# Fitting a minibinder to a Campylobacter RepL domain

An arginine projects from a helix of the target, a RepL domain-containing plasmid replication protein from Campylobacter. An 82-residue minibinder surrounds it with aromatic, acidic and basic side chains, while its second and third helices also cover the neighboring target loops.

Target sequence: MNESEKAVFEFIKAEIKKAETDEFVYIRSQKIIEAAEISRNTFHKVVKSLKRNGALIIDDYTLSFGYKLPKEKNNE

Starting binder: GVTYEEIKAKAEEMARSMDEFQRERLQKLLAYLQYLENGEMSPEDRKRARILHGFLDDEFPDFDEEFLRMVKEFLQQQLAQQ

Folding the sequences together gives this model.
């Protein structure tokens, strides 16, 4: 995971944990962009990468993204 | 009230000065609005529409102000119908 992806991921993870819910957490993209100090274009690329790599579960049905943390990969 | 066709007409005017990234974002937004006008909203549709309405200015800070006002009004109308 590169530095931009890590910054975005850690910010989103912190926001999800603060919300204390198992539902999608919708976060204003500008808030993440500012925190990670990246462009909006880069942010959209990062979101696609994080979804593809399974780092986050992302509701990307509109451009107002929702996020969840994946469950642990080990299944019983 | 504001219709999808009115929004689309304004969007076509805007698109002439947009780059590919902005045009892609515009087209995704328009597709969603067209989808909303064509049918009844599911509970999931209502949730997403509410969030989009609330986030619109933050997600599209570089889009035309009048266009965003039209989209917000359209979303409010669709949400009020259910």
């Amino acid at each position: 995971m590169n530095e931009s992806e890590k910054a975005v991921f850690e910010f989103i993870k912190a926001e999800i944990k603060k919300a204390e819910t198992d539902e999608f957490v919708y976060i204003r993209s500008q808030k993440i962009i500012e925190a990670a100090e990246i462009s909006r274009n880069t942010f959209h690329k990062v979101v696609k990468s994080l979804k593809r790599n399974g780092a986050l579960i992302i509701d990307d049905y509109t451009l107002s993204f929702g996020y969840k943390l994946p469950k642990e990969k080990n299944n019983e | 009230g504001v219709t999808y066709e009115e929004i689309k007409a304004k969007a076509e005017e805007m698109a002439r000065s947009m780059d590919e990234f902005q045009r892609e974002r515009l087209q995704k937004l328009l597709a969603y609005l067209q989808y909303l006008e064509n049918g009844e909203m599911s509970p999931e549709d209502r949730k997403r529409a509410r969030i989009l309405h609330g986030f619109l200015d933050d997600e599209f800070p570089d889009f035309d102000e009048e266009f965003l006002r039209m989209v917000k009004e359209f979303l409010q109308q669709q949400l009020a119908q259910q």

All structures and outcomes here are computed, by comparing predicted interfaces, and none is measured. Each trial edits the best design so far, called the parent.

## Around the target's Arg40

Trial 1 combines R25Y in the binder's helix 2 with E59Q in helix 3. The computed result is much weaker binding. Binder Arg25 packs on target Leu63, close to the like charge of target Arg40, while tyrosine reaches the target's His44, Leu63 and Phe65. Binder Glu59 forms a salt bridge with Arg40 and hydrogen bonds to target Ser29, whereas neutral glutamine only grazes the area. Binder Lys28 also loses its hydrogen bond to the target. These polar losses are a plausible cause, though the edits cannot be separated here.

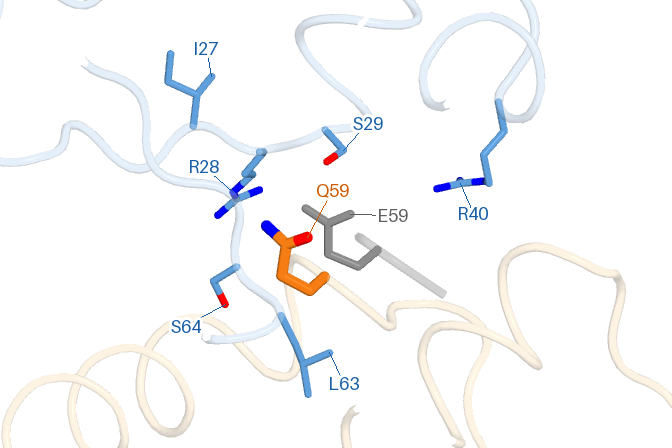
E59Q near target Ser29 and Arg40, with the old side chain gray, the new one orange and target residues blue. Throughout, dashed lines are the polar contacts of just the one model drawn; a bond that most other predictions lack is treated as absent in the text.

In trial 2, the F21L variant is predicted to be a weaker binder than its parent. On helix 2, binder Phe21 lies against the target's Arg40, Asn41 and His44. Leucine keeps only Asn41, and binder Arg25 picks up His44. The covered area shrinks, but that alone need not explain the decline.

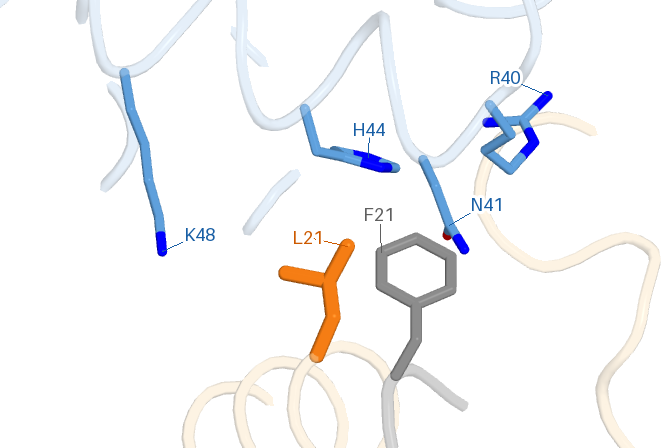
F21L beside target Arg40, Asn41 and His44.

Under trial 3's D58Q, the interface is expected to become far weaker. Binder Asp58, on helix 3, rests against target Arg28 and makes a backbone hydrogen bond with target Arg40. With glutamine, the model finds no reliable placement for the binder. A short, negative side chain probably suits this arginine-rich spot.

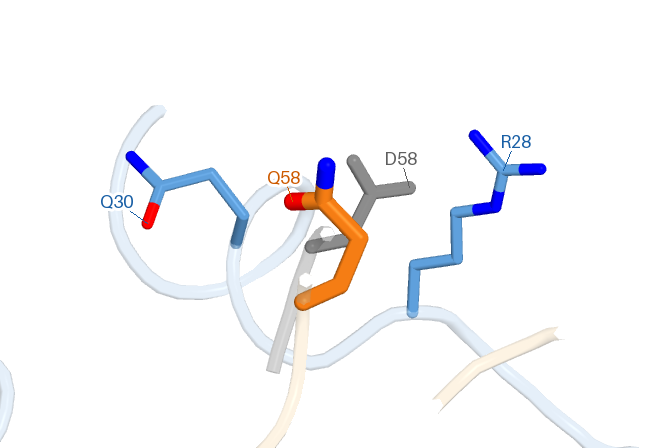
D58Q near target Arg28 and Gln30.

## Along the target's loops

For trial 4, Y32R with Y35L in helix 2, the predicted change in binding is a decrease. Binder Tyr32 packs on target Tyr61 and Thr62, but arginine holds only Tyr61. Binder Tyr35 brushes Tyr61, and leucine makes no consistent contact. A new salt bridge from binder Glu24 to target Lys48 does not rescue the pair, which may miss the flat surface of a ring.

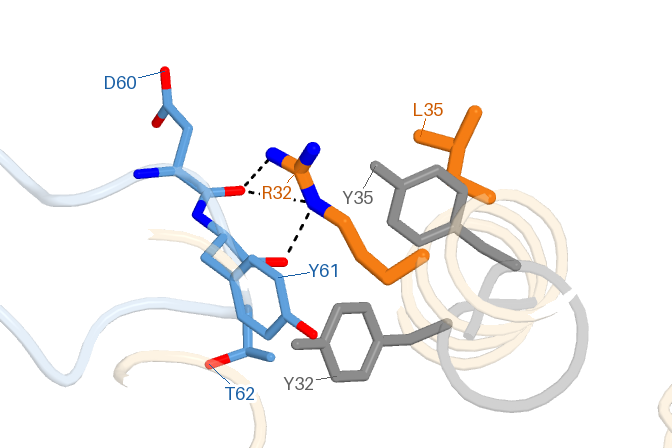
Y32R and Y35L near target Tyr61 and Thr62.

Trial 5 brings R16K in helix 1 and E44M in helix 3, and computed binding is tighter. Binder position 16 has no lasting target contact with either side chain. Binder Glu44 has none either, while methionine just reaches target Tyr26 and Asp59. Removing a negative charge near Asp59 could help, but such faint contacts establish little, and neither edit is tested alone. Both pass into the new parent.

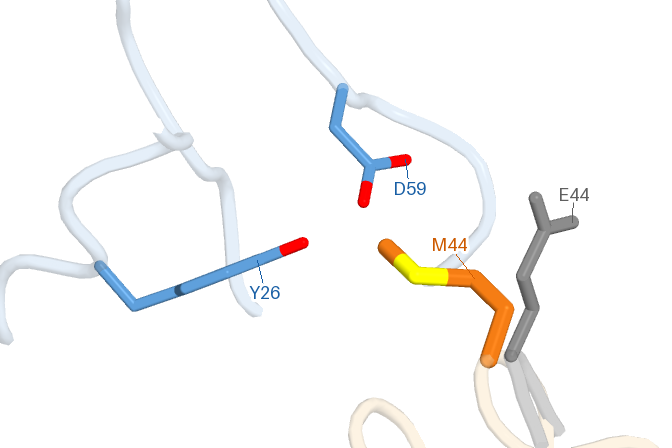
E44M near target Tyr26 and Asp59.

The trial 6 variant carries M44Q and D58Q, and is modelled as a far weaker binder. In this parent, binder Met44 skims the target, while Asp58 hydrogen bonds to the backbone of target Ser29 and Gln30. The variant has no dependable pose. D58Q did this alone earlier, so the result says little about position 44.

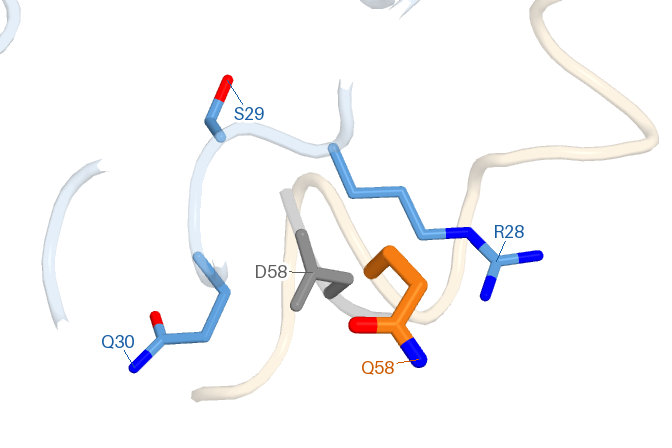
D58Q beside target Arg28, Ser29 and Gln30.

Under Y35H, in trial 7, the predicted interface becomes neither stronger nor weaker. Histidine, like tyrosine, only grazes target Tyr61, so the binder's position 35 seems too peripheral for this ring swap to matter. The parent keeps Tyr35.

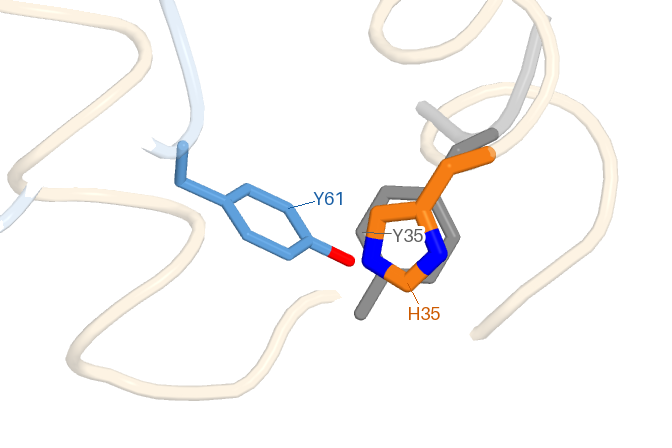
Y35H beside target Tyr61.

## Where helix 3 meets the target

For trial 8, Y32F with D58W, the predicted change is a large drop in binding. Binder Phe32 retains the packing on target Tyr61 and Thr62. Binder Trp58 lies against target Arg28 and Gln30 and keeps the backbone bond with Arg40, but loses aspartate's hydrogen bonds to the Ser29 and Gln30 backbone. Binder Gly54's bond to target Arg28 goes too. The disruption clusters around the bulky tryptophan, making it the likelier culprit.

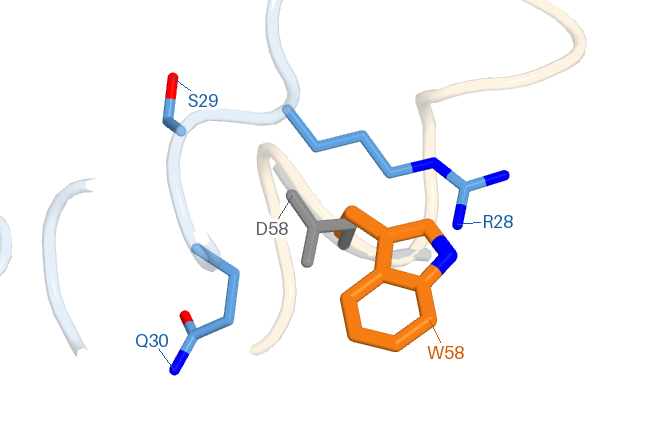
D58W beside target Arg28, Ser29 and Gln30.

Trial 9 is F55I, and the computation gives much weaker binding. Binder Phe55 spreads from helix 3 across the target's Tyr26, Ile27, Arg28 and Ser64. With isoleucine, the complex cannot be modelled confidently. Hydrophobicity alone seems insufficient, as a smaller, branched side chain cannot reproduce a broad ring.

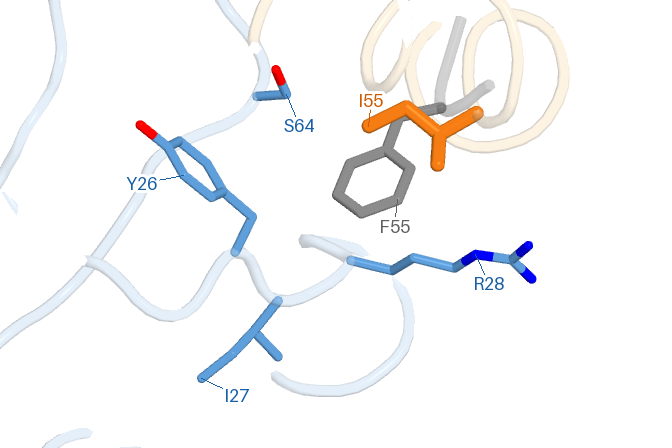
F55I among target Tyr26, Ile27, Arg28 and Ser64.

In trial 10, the F60V variant is predicted to bind more strongly than its parent. Binder Phe60, in the loop after helix 3, packs on target Leu63, which valine hardly reaches. Elsewhere, binder Arg48 gains packing on target Asp59, and binder Leu52 on target Thr62. Perhaps the smaller residue lets helix 3 settle closer. Val60 is carried forward.

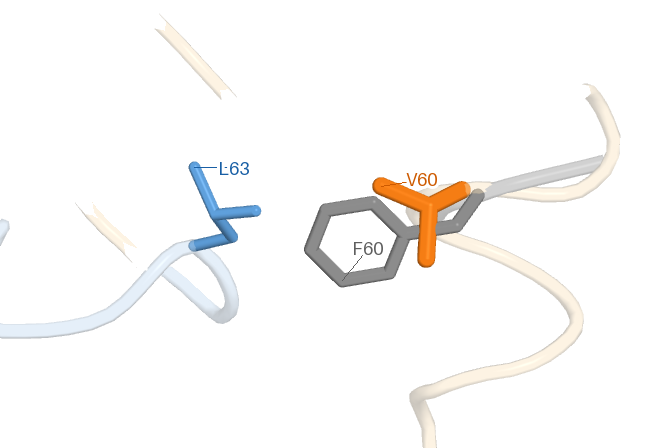
F60V next to target Leu63.

Under trial 11's F55K, the interface is expected to weaken sharply. The binder's ring again leaves the patch formed by target Tyr26, Ile27, Arg28 and Ser64, and no trustworthy pose emerges. Lysine would bring a positive charge near Arg28, but since neutral isoleucine also fares badly, the missing ring is the simpler explanation.

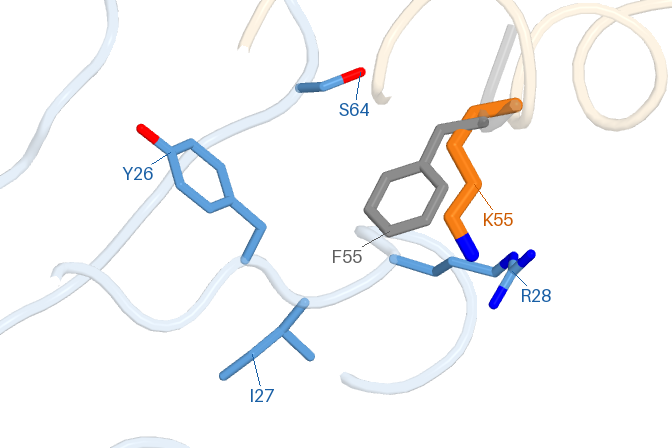
F55K, with the variant laid onto the earlier design's pose, among target Tyr26, Ile27, Arg28 and Ser64.

For I51M, trial 12, the predicted change in binding is essentially none. Isoleucine and methionine both pack from the binder's helix 3 onto target Tyr26, while other contacts come and go. Either nonpolar side chain appears adequate against that ring, and Ile51 stays.

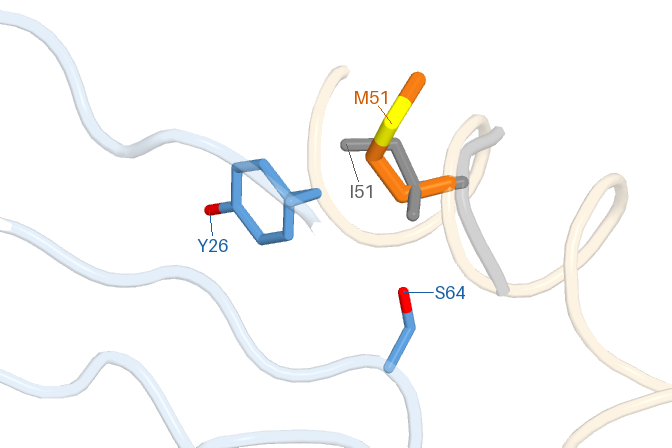
I51M near target Tyr26 and Ser64.

## The face of helix 2

Trial 13 makes F21E, and computed binding is about unaltered. Like leucine before it, binder Glu21 keeps target Asn41 and gives up Arg40 and His44, so losing those contacts is not always costly. Glutamate's charge may suit the basic surroundings, though no salt bridge appears and the parent has changed since F21L. Phe21 is retained.

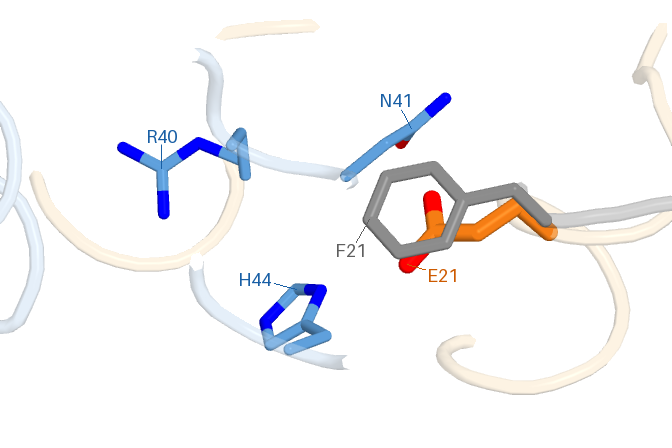
F21E beside target Arg40, Asn41 and His44.

The trial 14 variant, R25Y alone, is predicted to be the weaker binder. Binder Tyr25 keeps arginine's packing on target His44 and Leu63, adds a hydrogen bond to His44 and removes the like charge near target Arg40. Binder Leu52 does lose target Thr62, but the contacts do not readily explain the decline. The drop is milder than in trial 1, suggesting that E59Q contributed there, although the parents differ.

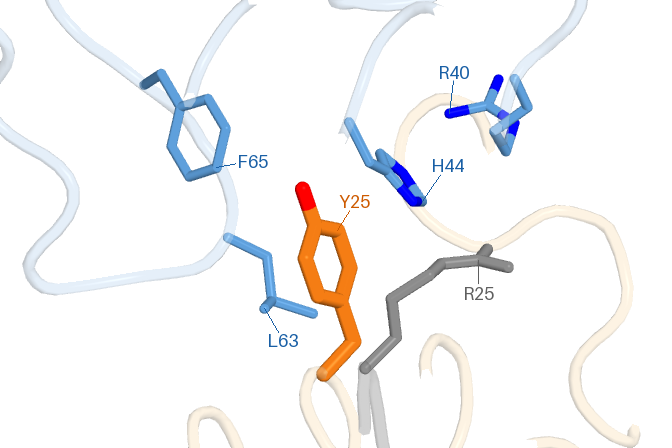
R25Y among target Arg40, His44, Leu63 and Phe65.

Under K28N, in trial 15, the modelled interface becomes far weaker. Binder Lys28 stretches along target Thr62 and Leu63 to hydrogen bond with the backbone of target Asp60. Asparagine makes no sustained contact, and binder Phe21 loses its packing on target Arg40. Reach probably matters here, since lysine offers both a long nonpolar stem and a hydrogen bond donor at its tip.

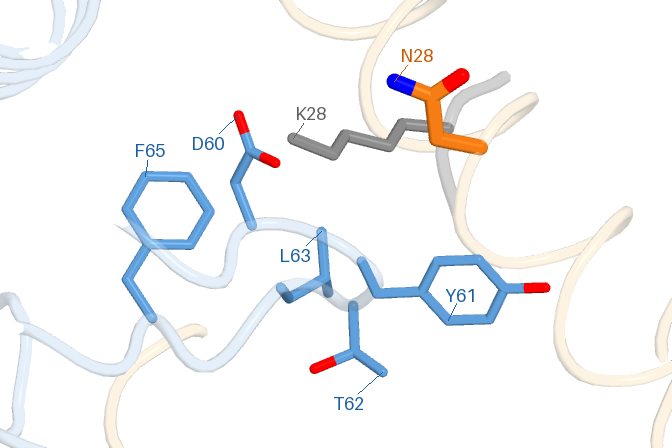
K28N near target Asp60, Thr62 and Leu63.

For trial 16, Y32F alone, the predicted change in binding is an increase. In this parent, binder Tyr32 packs only on target Thr62, whereas phenylalanine covers Tyr61 as well. Binder Met44 also gains target Phe24, though binder Lys28 and Arg48 each shed some packing. Dropping the hydroxyl may let the ring sit more snugly. The edit is kept, and it further implicates D58W in trial 8.

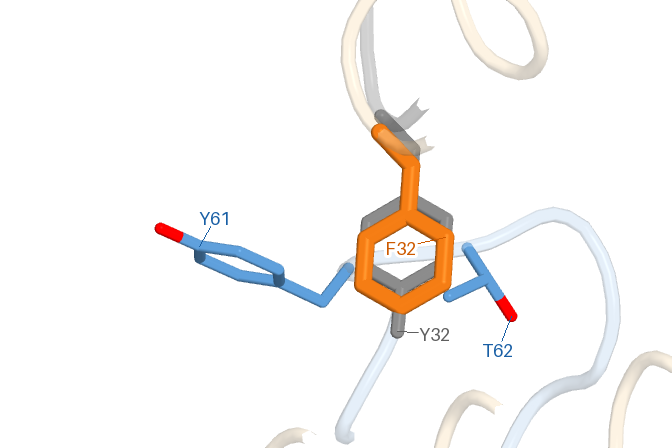
Y32F against target Tyr61 and Thr62.

## What this surface asks of a binder

The best design overall carries R16K, Y32F, E44M and F60V. It has a confidently modelled interface and is predicted to bind far better than the starting binder.

Final binder: GVTYEEIKAKAEEMAKSMDEFQRERLQKLLAFLQYLENGEMSPMDRKRARILHGFLDDEVPDFDEEFLRMVKEFLQQQLAQQ

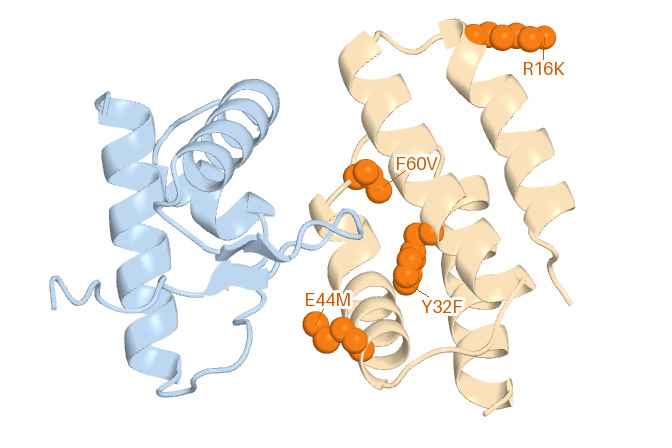
The final complex, with the target pale blue, the binder pale orange and side chains that differ from the start as orange spheres.

The predictions favor a broad aromatic ring at binder position 55, over target Tyr26 to Arg28, and a short acid at 58, which forms a salt bridge with Arg28 in the final model. They favor a long lysine at binder position 28, reaching the backbone of target Asp60, and phenylalanine at 32, against target Tyr61 and Thr62. Binder Glu59, bonded to target Ser29, also looks worth keeping, though it is never edited alone.

Around that core, the models prefer valine to phenylalanine at binder position 60 and arginine to tyrosine at 25, while Lys16 and Met44 are supported only as a pair. There is latitude for histidine at 35, methionine at 51 and glutamate at 21, though leucine at 21 is disfavored. Above all, the predictions argue against removing the ring at 55, replacing the acid at 58 with a larger neutral residue, or shortening the side chain at 28.